# Reading an antibody interface with RsfS, mutation by mutation

The surface this antibody Fv covers on RsfS, the bacterial ribosomal silencing factor, combines strands bearing both hydrophobic and acidic side chains, a polar loop, and a helical stretch rich in aromatic rings. All structures and binding effects described here come from computation, and none has been measured.

Target sequence: MTEKLKLIKELLENKKGEDIVVLDVSEFTNIADYFVIATANSSVHAKALADYLTQELKKHGIEPDHIEGLENAHWILIDYLDTIVHIFQKEWREYYDLEWLYGGARRVEV

Starting Fv: VH: QVQLVQSGAEVKKPGASVKVSCKAFGYISRMAYIHWVRQAPGQGLEWVGWIILYDVPPNYAQKFQGRVTMTRDTSISTAYMELSRLRSDDTAVYYCARMILDLAALAIWGQGTMVTVSS VL: DIQMTQSPSSVSASVGDRVTIACRASESVSIFLNWYQQRPGKAPQLLIYAADLLESGVPSRFSGSGSGTDFTLTINSLQPEDFATYYCQQNHGGTLTFGGGTKLEIK

A model of the two together, with the target as the first chain:
Amino acid sequence: MTEKLKLIKELLENKKGEDIVVLDVSEFTNIADYFVIATANSSVHAKALADYLTQELKKHGIEPDHIEGLENAHWILIDYLDTIVHIFQKEWREYYDLEWLYGGARRVEV
Amino acid sequence: QVQLVQSGAEVKKPGASVKVSCKAFGYISRMAYIHWVRQAPGQGLEWVGWIILYDVPPNYAQKFQGRVTMTRDTSISTAYMELSRLRSDDTAVYYCARMILDLAALAIWGQGTMVTVSS
Amino acid sequence: DIQMTQSPSSVSASVGDRVTIACRASESVSIFLNWYQQRPGKAPQLLIYAADLLESGVPSRFSGSGSGTDFTLTINSLQPEDFATYYCQQNHGGTLTFGGGTKLEIK
Repeated sequence: MTEKLKLIKELLENKKGEDIVVLDVSEFTNIADYFVIATANSSVHAKALADYLTQELKKHGIEPDHIEGLENAHWILIDYLDTIVHIFQKEWREYYDLEWLYGGARRVEV
Repeated sequence: QVQLVQSGAEVKKPGASVKVSCKAFGYISRMAYIHWVRQAPGQGLEWVGWIILYDVPPNYAQKFQGRVTMTRDTSISTAYMELSRLRSDDTAVYYCARMILDLAALAIWGQGTMVTVSS
Repeated sequence: DIQMTQSPSSVSASVGDRVTIACRASESVSIFLNWYQQRPGKAPQLLIYAADLLESGVPSRFSGSGSGTDFTLTINSLQPEDFATYYCQQNHGGTLTFGGGTKLEIK
């Protein structure tokens, strides 16, 4: 688990994902154990982050169950079952404010 | 393509409760927001609340606090809205709608469920 | 809750006219303002999201503008099928509110 989270964070950093936060949401919801949240500066950048992340994780045998939001890329959601990766453009990240919605969740250092 | 299909029309007496279902066909994200919106005859649209289809408490409009309960059954991709202590001014068409997260907008709507409250 | 004031409440116009509908929020909603069209007996349909972005399949004669508190929907060159009621809707701050609606009647 920690190795998967480290890899996800590193891959997002490699392609200049911003303000990367990992939340342990396991006590707040059954949908996942972790959220990884990152900001992209454009739709092109968000799509590039998603493409890079999914291709590199595939090399490790890790494939998403579902991907949502690729068309406009305001919010791309990549569902890895126990971990959900959220790639937002800034305005959408501030609007949905998942960090506030799950505000009791522990931030994880990786 | 996602479609939302709602349960049929209901006729209720004042003081009763009504439970409306909203079944999603097609893929539904585990982060799917289902909103409930009602419209009294000849009136505008009024937001009732939203629920995420998983274990997060729903968020209700202040007007409905204490009378509305939103639940879900994820095994059949169905959201429910129950309104209790019905009054005649609760007579309305009740819609479910899915927020498309990338749009931040209610892009997919159910067909509506007419609830009539009369003596 | 953020209050949405929509004007006018109704308008009569001819085919080919330009119609502008205004929506005002009681506090800033940034760009998170949507417009819906509702034909009689039907569920609402999304026209415009994020103030000025057209939903797929919406004719280009529809346009939106504004940010913060003041928003407009414009219909250029009105067509017979545009007879409907139009609603603005904000979704800022975790709640949703709709404007009171504007009924558009074609003369």

Antibody residues carry the prefix H: or L: for the heavy or light chain and are numbered sequentially along each chain. Residues without a prefix belong to RsfS. Each variant is compared with the parent sequence, the best design up to that point.

## 1. H:D102->N

Predicted affinity decreases with H:D102->N. In the parent sequence, this CDR-H3 aspartate rests against G69 and N72, hydrogen-bonding to the N72 side chain and the backbone from N72 to W75. Asparagine has a similar shape but no charge, which suggests that the target loop prefers a carboxylate. The variant's pose is too uncertain to show which bonds survive.

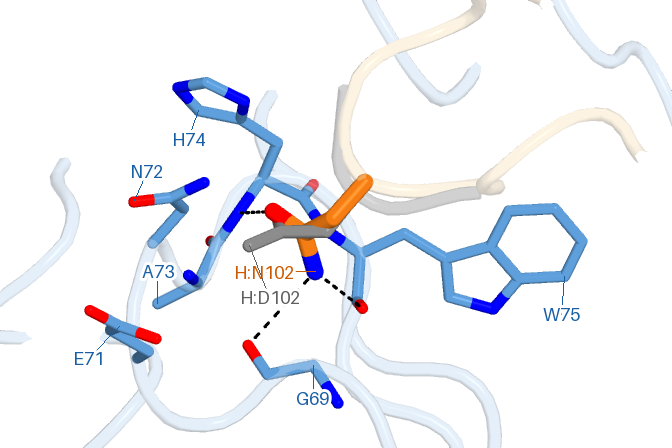
H:D102->N beside G69 and E71 through W75, with the old side chain in gray, the new one in orange and target residues in blue. Throughout, dashed lines are the polar contacts of just the one model drawn; the description keeps to bonds found in a majority of the models.

## 2. H:R30->L

H:R30->L leaves predicted binding essentially unchanged. The CDR-H1 arginine forms a salt bridge with D79 and hydrogen bonds to the backbones of I31 and L81. Leucine trades these for packing against H66, while E68 loses its salt bridge to H:R98 and gains contacts with H:Y27. The gains may offset the losses, and the arginine stays.

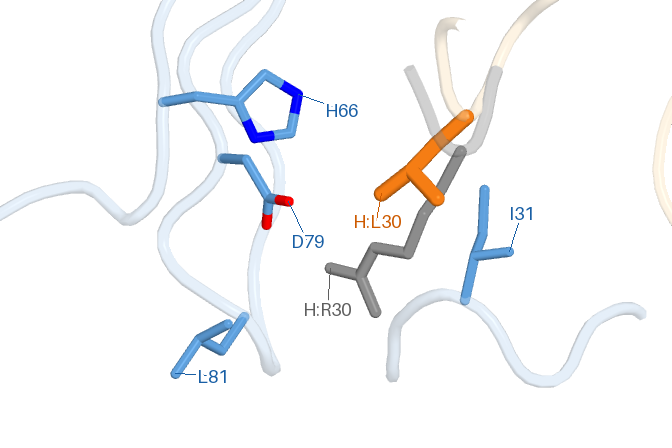
H:R30->L with I31, H66, D79 and L81.

## 3. H:D102->K

With H:D102->K, predicted affinity is much lower. No reliable pose emerges, but the chemistry offers a likely reason: aspartate can accept hydrogen bonds from backbone NH groups, whereas the longer, positively charged lysine side chain cannot.

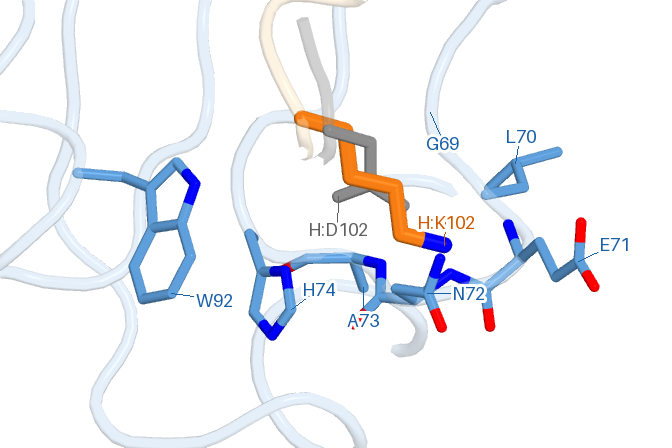
H:D102->K overlaid on the parent's pose, near G69 through H74 and W92.

## 4. H:R98->K + H:L101->D + H:D102->S

Together, H:R98->K + H:L101->D + H:D102->S sharply reduce predicted binding. The original CDR-H3 residues supply, respectively, a salt bridge to E68, packing against W75 and Y96, and hydrogen bonds to the N72 loop. Placing a charge against aromatic rings could be costly, as could shortening the loop's partner, but the structure is uncertain and the effects cannot be separated.

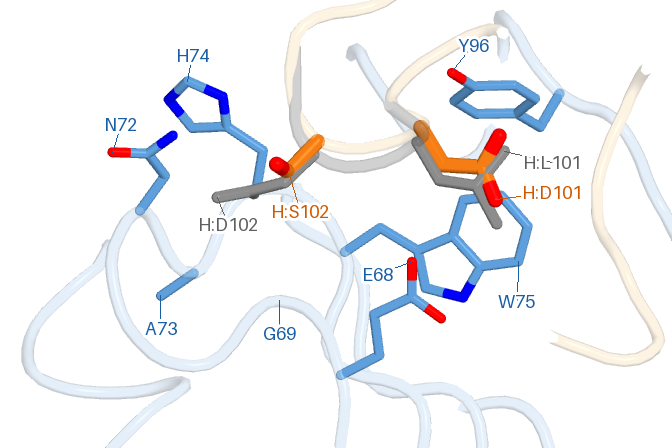
H:L101->D and H:D102->S near N72 through W75 and Y96.

## 5. L:Y49->N

Predicted affinity holds about steady after L:Y49->N. This framework tyrosine only grazes N72 and H74, and asparagine makes no lasting target contact. A hydrogen bond from H:D55 to N30 also disappears, so these contacts seem to contribute little. The tyrosine is retained.

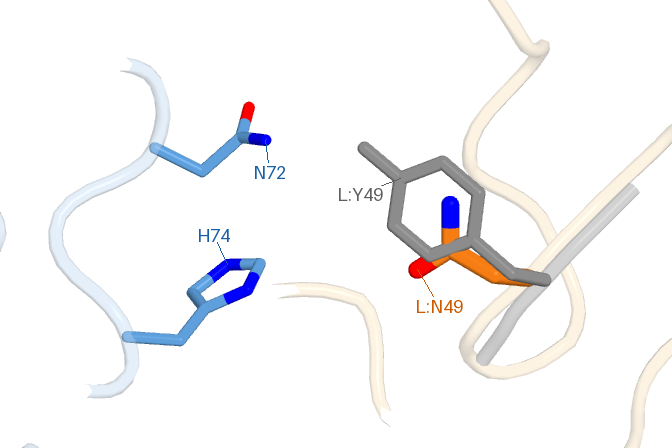
L:Y49->N next to N72 and H74.

## 6. H:D102->P

H:D102->P lowers predicted affinity. Proline has neither the carboxylate that engages the N72 loop nor a backbone NH, and it restricts the shape of CDR-H3. Any of these could matter, though the complex cannot be modelled with confidence.

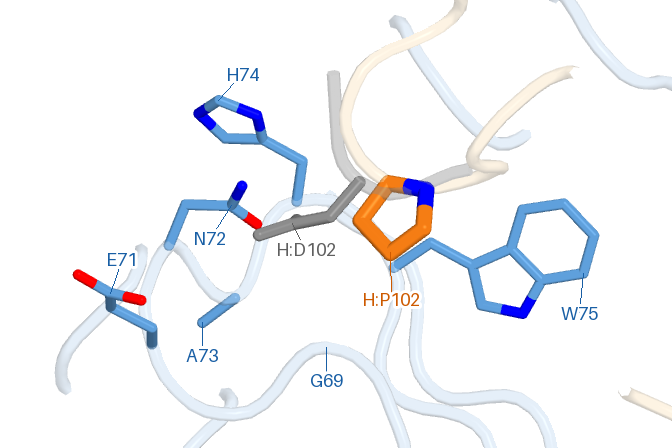
H:D102->P alongside G69 and E71 through W75.

## 7. H:I52->L

Predicted affinity increases with H:I52->L. Both isomers at this CDR-H2 position just brush the target's L101 and Y102, and elsewhere the hydrogen bond from H:D55 to N30 is lost. The contacts do not explain the gain. H:L52 becomes part of the parent sequence.

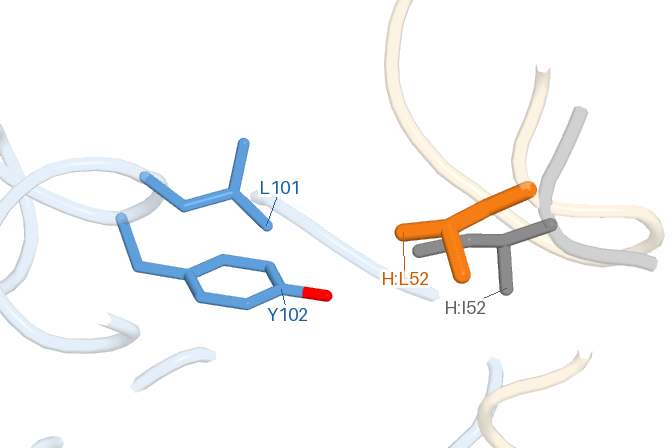
H:I52->L near the target's L101 and Y102.

## 8. L:G94->L

After L:G94->L, predicted binding is about the same. The CDR-L3 glycine has no consistent contact with RsfS, while leucine reaches Y95 and Y96. A hydrophobic side chain is a reasonable partner for those rings, yet added contact need not bring a net benefit. The parent sequence keeps glycine.

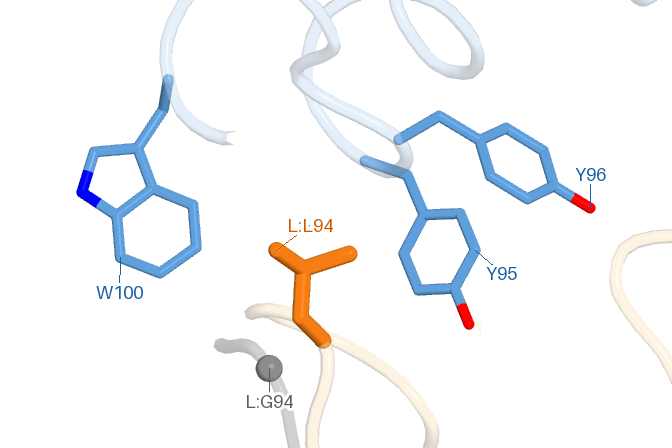
L:G94->L with Y95, Y96 and W100.

## 9. H:D102->T

H:D102->T causes a large decrease in predicted affinity, and the binding geometry becomes uncertain. Threonine is polar, but its neutral hydroxyl on a short, branched side chain probably cannot reproduce aspartate's bonds along the backbone from N72 to W75.

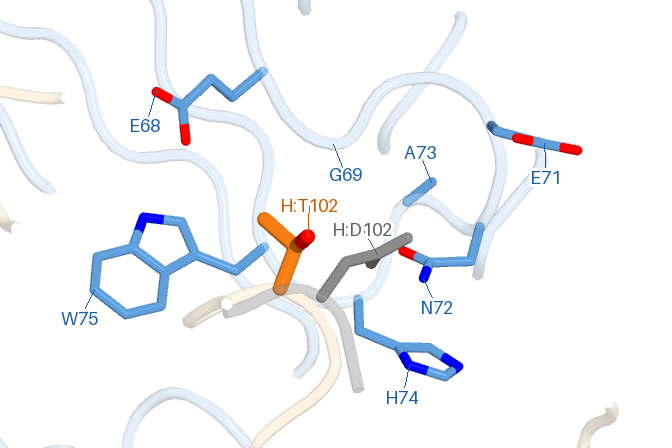
H:D102->T beside E68, G69 and E71 through W75.

## 10. H:Y54->L + H:D102->F + L:Y49->R

Predicted binding is greatly reduced by H:Y54->L + H:D102->F + L:Y49->R. In the parent sequence, H:Y54 of CDR-H2 lightly contacts I31, and L:Y49 skims N72 and H74. Phenylalanine is a natural suspect, since it replaces the hydrogen-bonding aspartate with a bulky nonpolar ring. With simultaneous mutations and no dependable pose, however, the cause remains open.

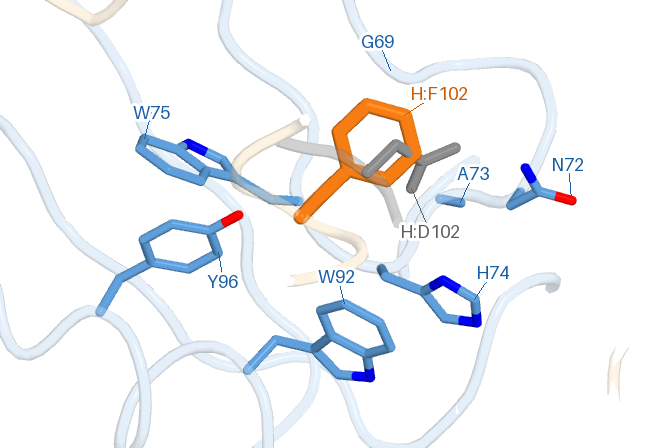
H:D102->F overlaid on the parent's pose, among N72 through W75, W92 and Y96.

## 11. H:D102->N

In the parent sequence carrying H:L52, H:D102->N again gives lower predicted affinity. This time the contacts can be read. Asparagine keeps the hydrogen bonds to the backbone of A73, H74 and W75 and adds packing against H74, but loses the bonds to both the side chain and backbone of N72. Even this close mimic falls short, plausibly because it removes the charge and swaps an acceptor oxygen for a donor group.

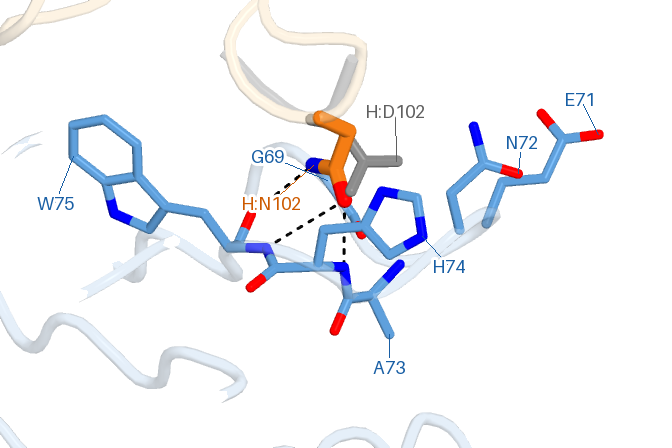
H:D102->N with G69 and E71 through W75.

## 12. L:I31->V

L:I31->V improves predicted binding. In the current parent sequence, this CDR-L1 isoleucine lies against E91, whereas the smaller valine only grazes E91 and W92. Elsewhere, H:Y33 gains packing with W75 and L:Y49 with N72, while H:D102 loses its bond to the W75 backbone. Trimming the side chain may let the Fv settle a little differently. L:V31 is carried forward alongside H:L52.

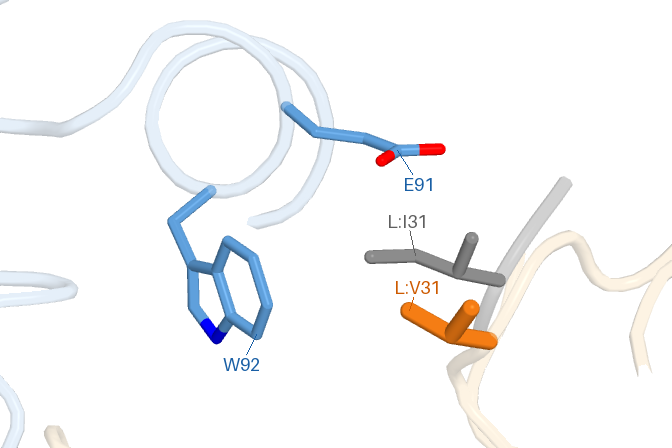
L:I31->V next to E91 and W92.

## 13. H:R30->V + H:D102->N + H:A104->W

Predicted affinity is far lower for H:R30->V + H:D102->N + H:A104->W. Valine cannot form the arginine's salt bridge to D79, asparagine removes the charge facing the N72 loop, and tryptophan adds bulk where a CDR-H3 alanine meets Y96. Crowding may compound the penalty already seen for asparagine, but there is no trustworthy pose, and each mutation's share is unknown.

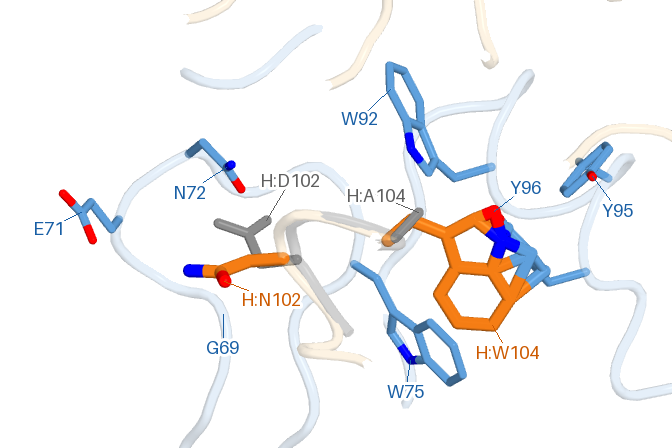
H:D102->N and H:A104->W near N72, W75, W92, Y95 and Y96.

## 14. H:M31->Y

H:M31->Y strongly decreases predicted affinity. The CDR-H1 methionine nestles against W75 and L77. Tyrosine keeps those partners and also reaches I31 and F35, but H:R30 loses its packing with D79 and I84, and H:Y33 loses its packing with W75. The rigid ring probably displaces its neighbours at a hydrophobic site where flexible methionine can adapt.

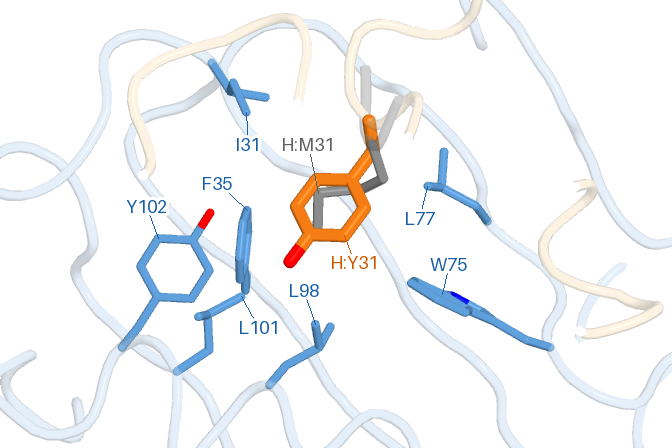
H:M31->Y among I31, F35, W75 and L77.

## 15. L:G94->L

With L:V31 now in the parent sequence, L:G94->L still leaves predicted binding effectively unchanged. Leucine again lies against Y95 and Y96, where glycine makes no steady contact. That packing appears insufficient alone, and the parent sequence stays as it is.

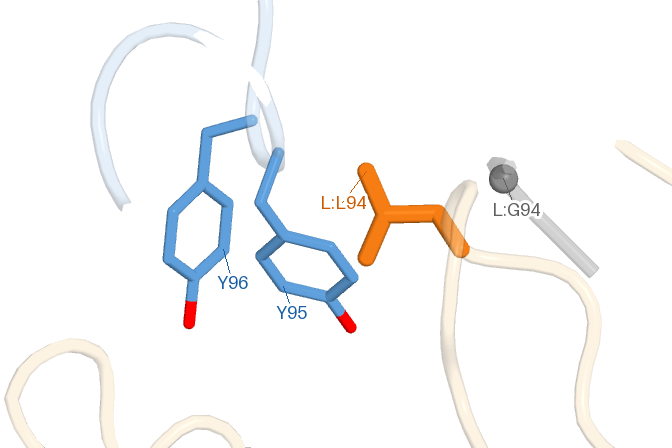
L:G94->L beside Y95 and Y96.

## 16. H:A104->G + L:N91->S + L:G94->L

Predicted affinity is higher with H:A104->G + L:N91->S + L:G94->L. At H:104, alanine's packing against Y96 gives way to glancing contact with W92, Y95 and Y96. In CDR-L3, L:S91 preserves asparagine's packing and side-chain hydrogen bond with Y95 but drops the backbone bond, while L:L94 adds contact with Y95 and Y96.

The smaller residues may make room for the aromatic helix to fit more comfortably. Leucine alone is neutral in this same parent sequence, so the gain appears to need at least one of the other mutations, though neither is tested separately. All three are kept.

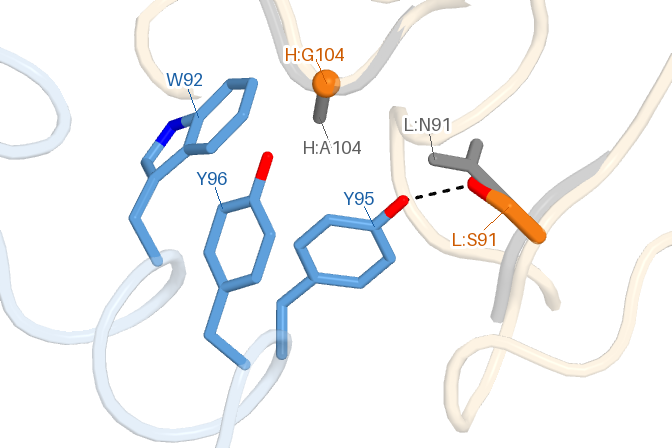
H:A104->G and L:N91->S with W92, Y95 and Y96.

## The resulting design

Variant 16 is the best design overall, with much higher predicted affinity than the starting Fv and a confidently modelled interface. It carries H:I52->L + H:A104->G + L:I31->V + L:N91->S + L:G94->L.

Final Fv: VH: QVQLVQSGAEVKKPGASVKVSCKAFGYISRMAYIHWVRQAPGQGLEWVGWILLYDVPPNYAQKFQGRVTMTRDTSISTAYMELSRLRSDDTAVYYCARMILDLGALAIWGQGTMVTVSS VL: DIQMTQSPSSVSASVGDRVTIACRASESVSVFLNWYQQRPGKAPQLLIYAADLLESGVPSRFSGSGSGTDFTLTINSLQPEDFATYYCQQSHGLTLTFGGGTKLEIK

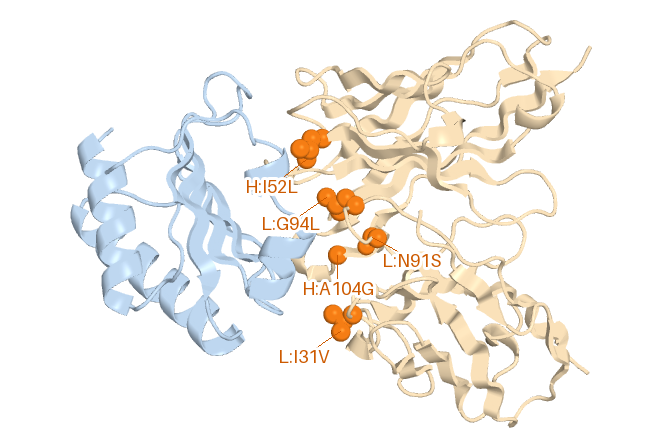
The final complex, with RsfS in pale blue, the Fv in pale orange and side chains that differ from the start as orange spheres.

## What RsfS wants from a binder

The predictions most consistently favor aspartate at H:102, hydrogen-bonded to the loop from N72 to H74. They also favor flexible, hydrophobic methionine over tyrosine at H:31, against W75 and L77. Nearby, H:R30 pairs with D79, although leucine is tolerated there.

The target's aromatic residues are covered mostly by hydrophobic partners: H:Y33 and H:L101 at W75, H:M99 at Y96, and L:F32 at W92 and Y95. Around these contacts, the predictions favor modest changes: leucine at H:52, the smaller valine at L:31, and glycine at H:104 combined with serine at L:91 and leucine at L:94.

The models argue against replacing H:D102, even with asparagine, and against putting tyrosine at H:31. They also caution against choosing a side chain simply because it touches more of RsfS, since extra contact can leave predicted affinity unchanged or come at the expense of neighbouring residues.